# Reading a minibinder interface through its mutations

The target is the transcription regulator AsnC/Lrp ligand binding domain-containing protein.

Target sequence: MKNVREMKEMLEVLEHDPGILPNDLAVMLGIDVEEVTKDIRELENNGIIRGYRTIVDWDAVGEEYVYAVIELNVALEDRRGYDAVAERIAGFPEVLSVRLISGDYDLSLTVRGKSMKEVAFFVAEKIAPLEQIHGTATHFVLKTYKENGAILFDEKKPERLSITP

Starting binder sequence: LSRAGNINKAAGTIMADIPGMSYDEAEEFIKNVVDEHRDYLSDDQQKEVIDVMVDLHEKKLNGELTSKEQIDQAFDFMKEIAKQ

The predicted pose of the binder on its target:
């Protein structure tokens, strides 16, 4: 790893364009392609790059997934109890994210199922029975407009005022 | 969302968050969810949904239904409401 500024610049490019060709990334950074490849591998091996995700517009594919944002109230005996319950919840494959949040709720989850019934069943069977969970507030996602920086709607064409004869 | 979609969402919201509620908590919660979806239900349907969902939860609390049975019956009932 050369320096913090070069590392941050590389990471910013990869975050916006993870499919960028190593040669193109090397040109952008002004370094050899072999160095880019080594640096990316190093960032992956040391856990700075945790993974890659393809952002898919499942509605456009015709697959009707149901997403929900679920806020949880958590009863704690001490401060470190959040980590234990959050890590346990993170282990469920239905759960796409777990966040410790400010406000009236403690944890915010994003979950996915094939129907609202499946989501309700997941909460009832896997989340609600956890001793630390004292309440849930479930919000079904009706439409996603933007996900991790990717816009999921068609951008409008620039429109000029037309003057009709 | 279609009318059927909104009624299904109401069922989902009720069944996802009702676990652990007492009878009184569940009754108030169900009334609030039904009120939020009032545009998709007749006055008679609103009353019927509240009565059925409260009865299902009471049976769950009394051990007459499992959580799966409560959820299955709730969604089946709301599917019939959506057809009316």
């Amino acid at each position: 790893m050369k320096n913090v500024r070069e590392m941050k610049e590389m990471l910013e490019v990869l975050e916006h364009d993870p499919g960028i060709l190593p040669n193109d990334l090397a040109v952008m950074l002004g370094i050899d392609v072999e160095e880019v490849t080594k640096d990316i591998r190093e960032l992956e091996n040391n856990g700075i790059i945790r993974g890659y995700r393809t952002i898919v517009d499942w509605d456009a594919v015709g697959e009707e997934y149901v997403y929900a944002v679920i806020e949880l109230n958590v009863a704690l005996e001490d401060r470190r109890g959040y980590d234990a319950v959050a890590e346990r919840i993170a282990g469920f494959p239905e759960v796409l994210s777990v966040r410790l949040i400010s406000g009236d709720y403690d944890l915010s989850l994003t979950v996915r199922g094939k129907s609202m019934k499946e989501v309700a069943f997941f909460v009832a069977e896997k989340i609600a029975p956890l001793e630390q969970i004292h309440g849930t507030a479930t919000h079904f996602v009706l439409k996603t407009y933007k996900e991790n920086g990717a816009i999921l709607f068609d951008e409008k064409k620039p429109e000029r005022l037309s003057i009709t004869p | 969302l279609s009318r059927a979609g909104n009624i299904n969402k109401a069922a989902g919201t009720i069944m996802a968050d009702i676990p652990g509620m007492s009878y009184d908590e569940a009754e108030e919660f169900i009334k609030n969810v039904v009120d939020e979806h009032r545009d998709y239900l007749s006055d008679d349907q609103q009353k019927e949904v509240i009565d059925v969902m409260v009865d299902l939860h009471e049976k769950k609390l009394n051990g007459e239904l499992t959580s799966k049975e409560q959820i299955d019956q709730a969604f089946d009932f709301m599917k019939e409401i959506a057809k009316q």

All structures and effects on binding described here come from computation rather than measurement.

## 1. Proline 19 to lysine

What happens when lysine replaces Pro19, in a loop of the binder? The variant ranks worse than the starting design, which remains the parent.

Pro19 rests against the target's Ala124 and Ala128. Lysine keeps these contacts, reaches target Pro129, hydrogen-bonds to the Ala124 backbone and forms a salt bridge with target Glu125. The added contacts do not explain the decline; perhaps proline's rigid ring helps shape the loop.

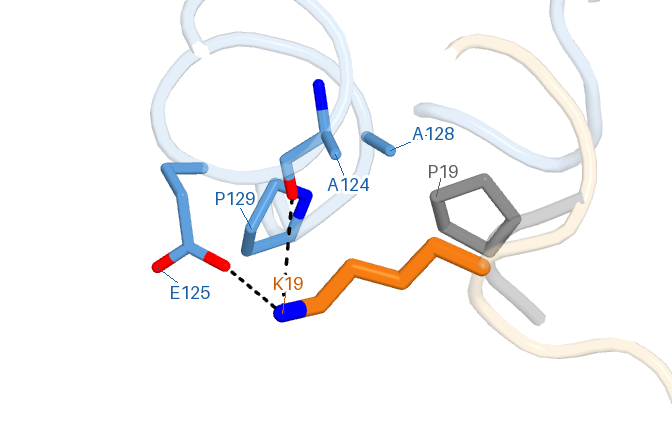
Binder proline 19 (gray) to lysine (orange), with target Ala124, Glu125, Ala128 and Pro129 in blue. Throughout, dashed lines are the polar contacts of just the one model drawn; the text goes by what most predictions agree on, which may be fewer bonds.

## 2. Phenylalanine 75 to glutamate

How does glutamate fare in place of Phe75, on the binder's fourth helix? It is predicted to weaken binding greatly.

The parent's aromatic ring lies against target Met116 and Lys117, whereas the variant cannot be placed reliably on the target. A negative charge might seem a good partner for lysine, but the site probably depends on nonpolar packing against methionine and the lysine's hydrocarbon stem.

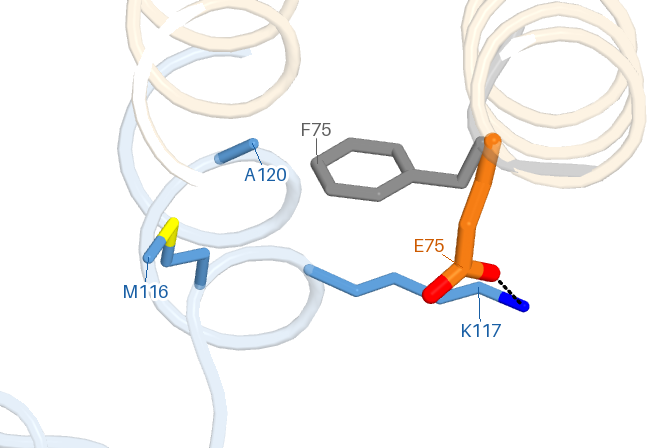
Binder phenylalanine 75 to glutamate, beside target Met116, Lys117 and Ala120.

## 3. Glycine 12 to leucine

What if Gly12, in the binder's first helix, becomes leucine? This mutation is predicted to destabilize the complex severely.

Glycine only grazes target Met116, Ala120 and Phe140, and with leucine no trustworthy bound arrangement emerges. Light contact need not mean spare room: the absence of a side chain may be what lets this helix approach the target.

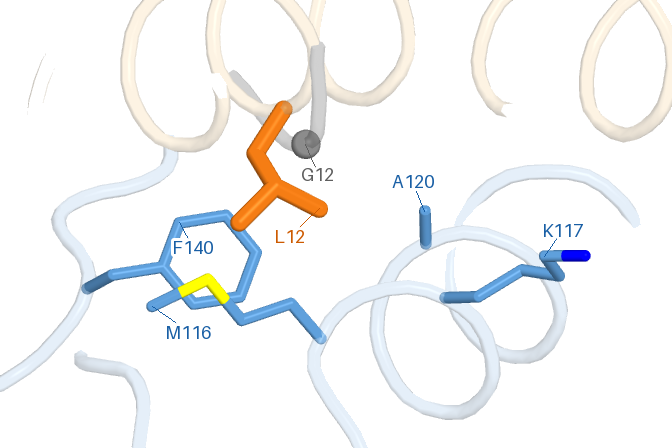
Binder glycine 12 to leucine, among target Met116, Lys117, Ala120 and Phe140.

## 4. Phenylalanine 75 to tyrosine

What does tyrosine, which adds a hydroxyl to the ring, do at binder position 75? The variant ranks far worse than the parent.

Phenylalanine's fit against target Met116 and Lys117 gives way to an uncertain binding geometry. Aromatic character alone appears insufficient. The hydroxyl may crowd the site or become buried without a hydrogen-bond partner.

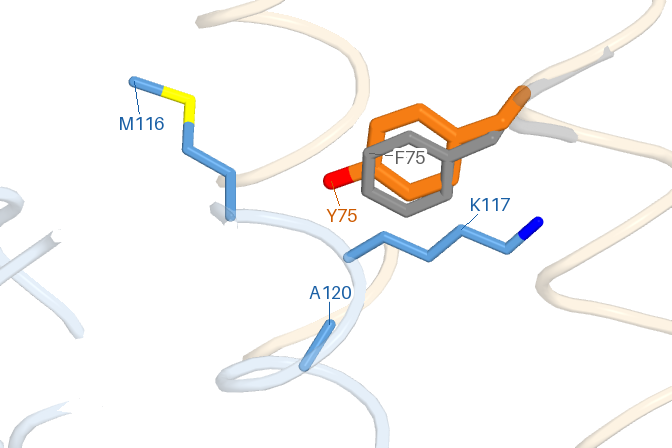
Binder phenylalanine 75 to tyrosine, near target Met116, Lys117 and Ala120.

## 5. Aspartate 17 to glutamate

How does the complex respond when Asp17, on the binder's first helix, is lengthened to glutamate? Binding is predicted to weaken sharply.

Aspartate sits against a target strand at Thr136, Ala137 and Thr138, hydrogen-bonding to the threonines and to the Thr138 backbone. The glutamate variant has no dependable bound structure. Since the charge is unchanged, the extra methylene is the likely problem, pushing the carboxylate out of position.

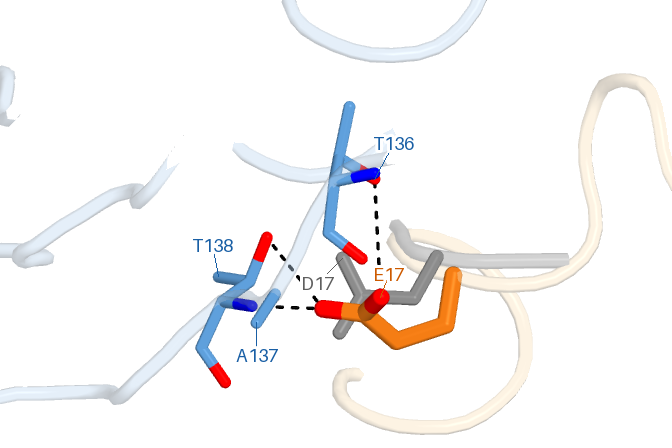
Binder aspartate 17 to glutamate, alongside target Thr136, Ala137 and Thr138.

## 6. Aspartate 17 to tyrosine

What about exchanging the binder's Asp17 for an uncharged tyrosine? The mutation is predicted to destabilize the complex greatly.

The model is too uncertain to show what replaces aspartate's hydrogen bonds to target Thr136 and Thr138. Tyrosine can hydrogen-bond too, but it carries its hydroxyl at the end of a large ring that probably cannot fit against this strand.

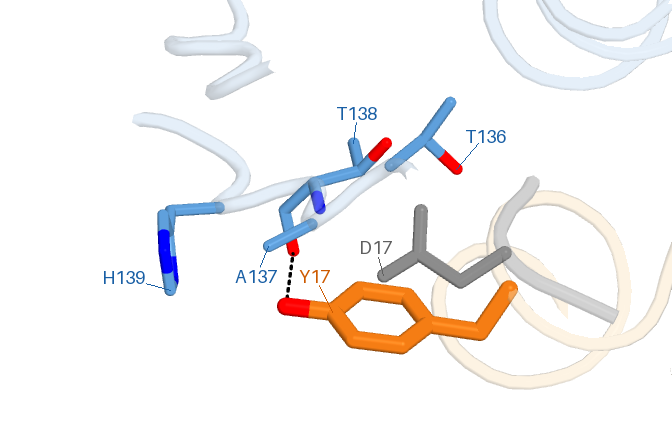
Binder aspartate 17 to tyrosine, with target Thr136, Ala137, Thr138 and His139.

## 7. Glycine 12 to methionine

Where does a variant with flexible, unbranched methionine in place of the binder's Gly12 stand? It ranks far worse than the parent.

Glycine skims target Met116, Ala120 and Phe140, while methionine leaves the binder without a well-defined placement. Together with the leucine result, this suggests too little space for a large side chain, however adaptable.

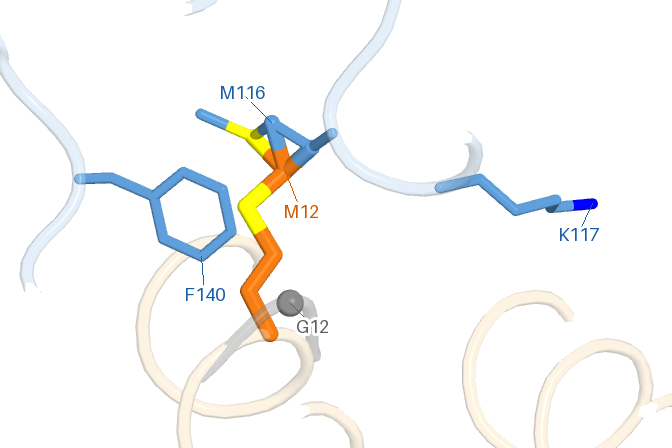
Binder glycine 12 to methionine, near target Met116, Lys117 and Phe140.

## 8. Isoleucine 71 to threonine

What follows from turning Ile71, on the binder's fourth helix, into the smaller, more polar threonine? The variant ranks about the same, so the parent is kept.

Isoleucine leans on target Phe121, whereas threonine only brushes that ring and target Lys117. Elsewhere, binder Lys9 gains contact with target Leu142. That gain may offset the loss, or position 71 may simply contribute little.

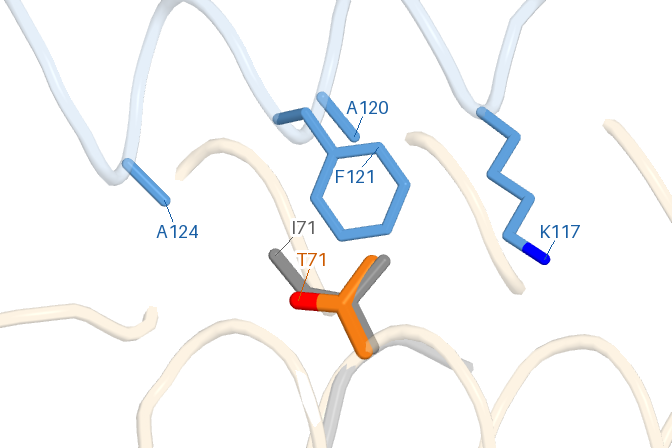
Binder isoleucine 71 to threonine, with target Lys117, Ala120, Phe121 and Ala124.

## 9. Phenylalanine 75 to glycine

What is the effect of removing the binder's Phe75 side chain by mutation to glycine? It is predicted to weaken binding severely.

The ring that covered target Met116 and Lys117 is gone, and no convincing complex is modelled. Glycine may also loosen the helix, but the glutamate and tyrosine results point to a need for a well-fitted nonpolar group here.

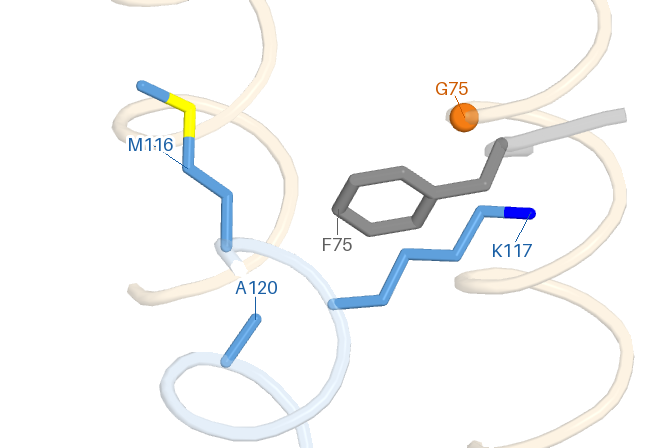
Binder phenylalanine 75 to glycine, next to target Met116, Lys117 and Ala120.

## 10. Aspartate 17 to asparagine

How does asparagine, the amide counterpart of aspartate, fare at binder position 17? It is predicted to strengthen binding greatly, and this variant becomes the parent.

Asparagine stays against target Thr138 and hydrogen-bonds to its backbone, giving up aspartate's other contacts along the strand. Neighboring binder Ala16 gains a backbone hydrogen bond to Thr138 and packing against target Phe140. Farther away, binder Ser67 hydrogen-bonds to target Glu125, while binder Pro19 loses contact with target Ala128.

Asparagine is about the size of aspartate, but it can donate hydrogen bonds and costs less to withdraw from water. A preference for a short, neutral, polar residue would also account for the glutamate and tyrosine results.

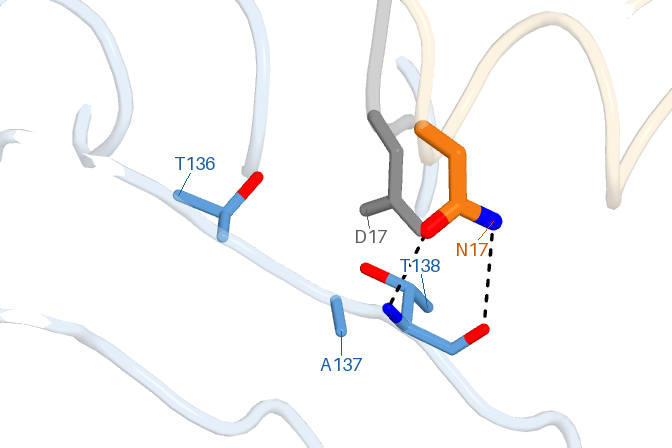
Binder aspartate 17 to asparagine, beside target Thr136, Ala137 and Thr138.

## 11. Methionine 15 to isoleucine

What happens when Met15, in the binder's first helix, becomes isoleucine? The variant ranks far worse than its Asn17 parent.

Either residue makes only glancing contact with target Ala120, so the local contacts offer no explanation. Binder Lys9 does shift from target Met116 to Leu142. Isoleucine branches close to the backbone and may disturb the helix or its packing within the binder.

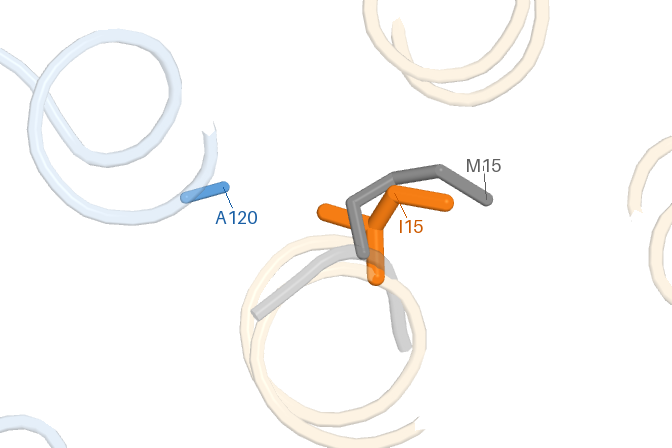
Binder methionine 15 to isoleucine, near target Ala120.

## 12. Aspartate 72 to threonine

What does replacing Asp72 with threonine do on the binder's fourth helix? Predicted binding is essentially unchanged, and the parent keeps its aspartate.

Asp72 forms a salt bridge with target Lys117, while threonine scarcely reaches target Lys117 and Phe121. The hydrogen bond from binder Ser67 to target Glu125 also disappears. These polar interactions seem to add little, perhaps because water competes for the same groups.

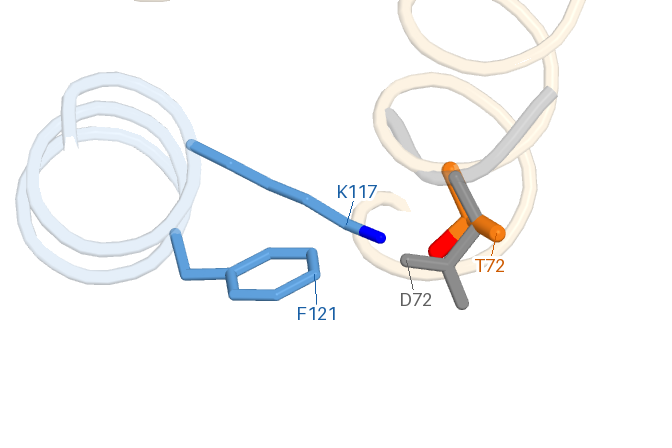
Binder aspartate 72 to threonine, with target Lys117 and Phe121.

## 13. Lysine 9 to leucine

How does the complex respond to leucine in place of Lys9, on the binder's first helix? The mutation is predicted to stabilize the complex, and it joins Asn17 in a new parent.

In the previous parent, lysine lies against target Met116. Leucine holds that contact and also meets target Phe140 and Leu142. These residues form a hydrophobic patch, which a nonpolar side chain can plausibly cover without the cost of bringing a charge along.

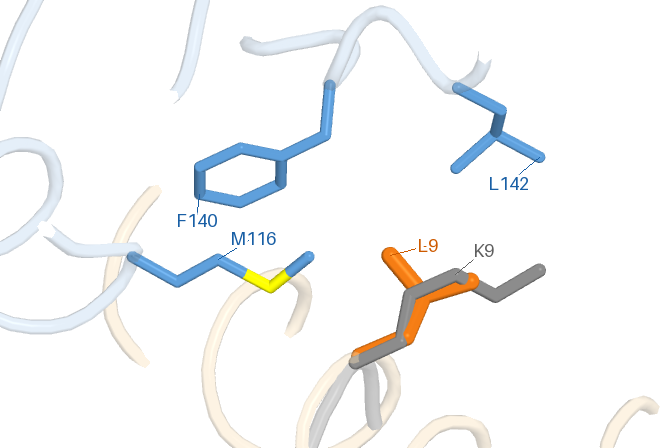
Binder lysine 9 to leucine, among target Met116, Phe140 and Leu142.

## 14. Serine 67 to arginine

What if Ser67, on the binder's fourth helix, becomes a long, positively charged arginine? This is predicted to weaken binding, so the parent stands.

In this parent, serine is only in marginal contact with target Ala124 and Glu125. Arginine settles against Ala124 but makes no salt bridge with Glu125, and binder Ile71 loses its packing against target Ala120. The added bulk may nudge the helix out of place.

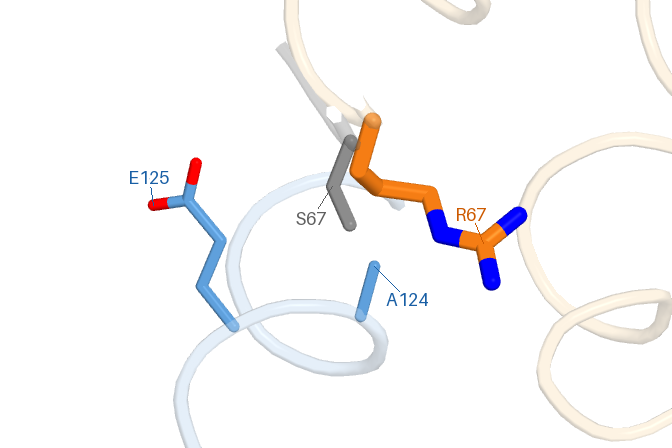
Binder serine 67 to arginine, beside target Ala124 and Glu125.

## 15. Serine 67 to alanine

What comes of trimming the binder's Ser67 to alanine? The variant ranks about level with the parent and is not carried forward.

Like serine, alanine just skirts target Ala124 and Glu125. The hydroxyl therefore seems dispensable, and comparison with arginine suggests that small side chains suit this position.

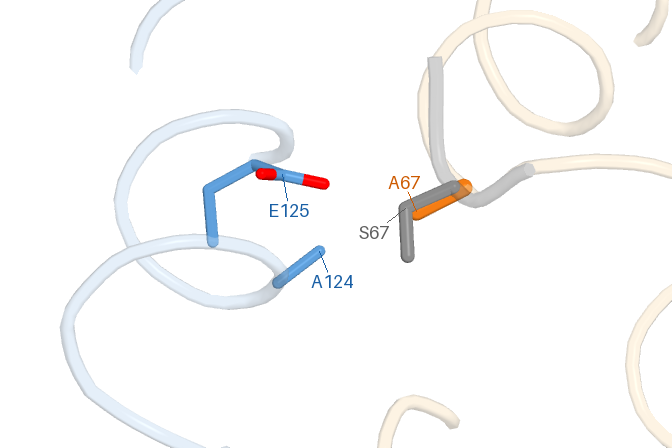
Binder serine 67 to alanine, near target Ala124 and Glu125.

## What the predictions favor

The best design combines aspartate 17 to asparagine with lysine 9 to leucine. It ranks far better than the start, and its interface is predicted with confidence.

Final binder sequence: LSRAGNINLAAGTIMANIPGMSYDEAEEFIKNVVDEHRDYLSDDQQKEVIDVMVDLHEKKLNGELTSKEQIDQAFDFMKEIAKQ

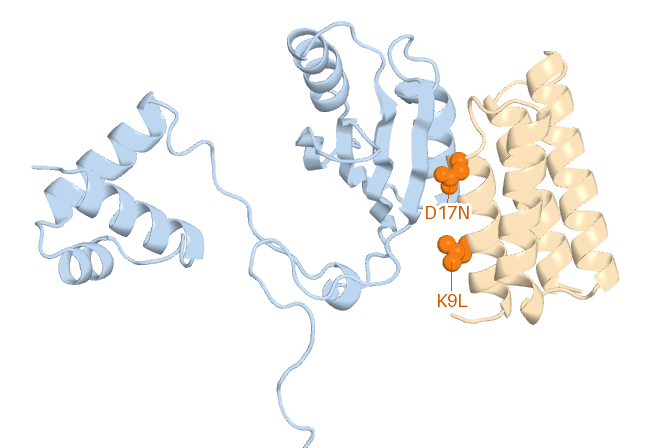
The whole final complex, with the target pale blue, the binder pale orange and the binder's changed side chains, Leu9 and Asn17, as orange spheres.

On the binder's first helix, the predictions favor a hydrophobic residue such as leucine at position 9, facing target Met116, Phe140 and Leu142. At position 17 they favor asparagine, whose short, neutral side chain meets the backbone of target Thr138. Binder Ala16 nestles against target Ala120, Thr138 and Phe140, though no variant tests it. In the following binder loop, proline is preferred to lysine at position 19.

On the fourth helix, the models favor keeping binder Phe75 against target Met116 and Lys117. Binder Lys68, also untested, and Ile71 contact target Phe121. Binder positions 71 and 72 each tolerate threonine, and position 67 accepts serine or alanine.

The binder changes to avoid, by these predictions, are large residues at position 12, longer or bulkier ones at 17, isoleucine at 15, arginine at 67, and removing or adding polarity to the ring at 75. Overall, the modelled target rewards close nonpolar packing and a compact, neutral partner for its strand more than it rewards salt bridges.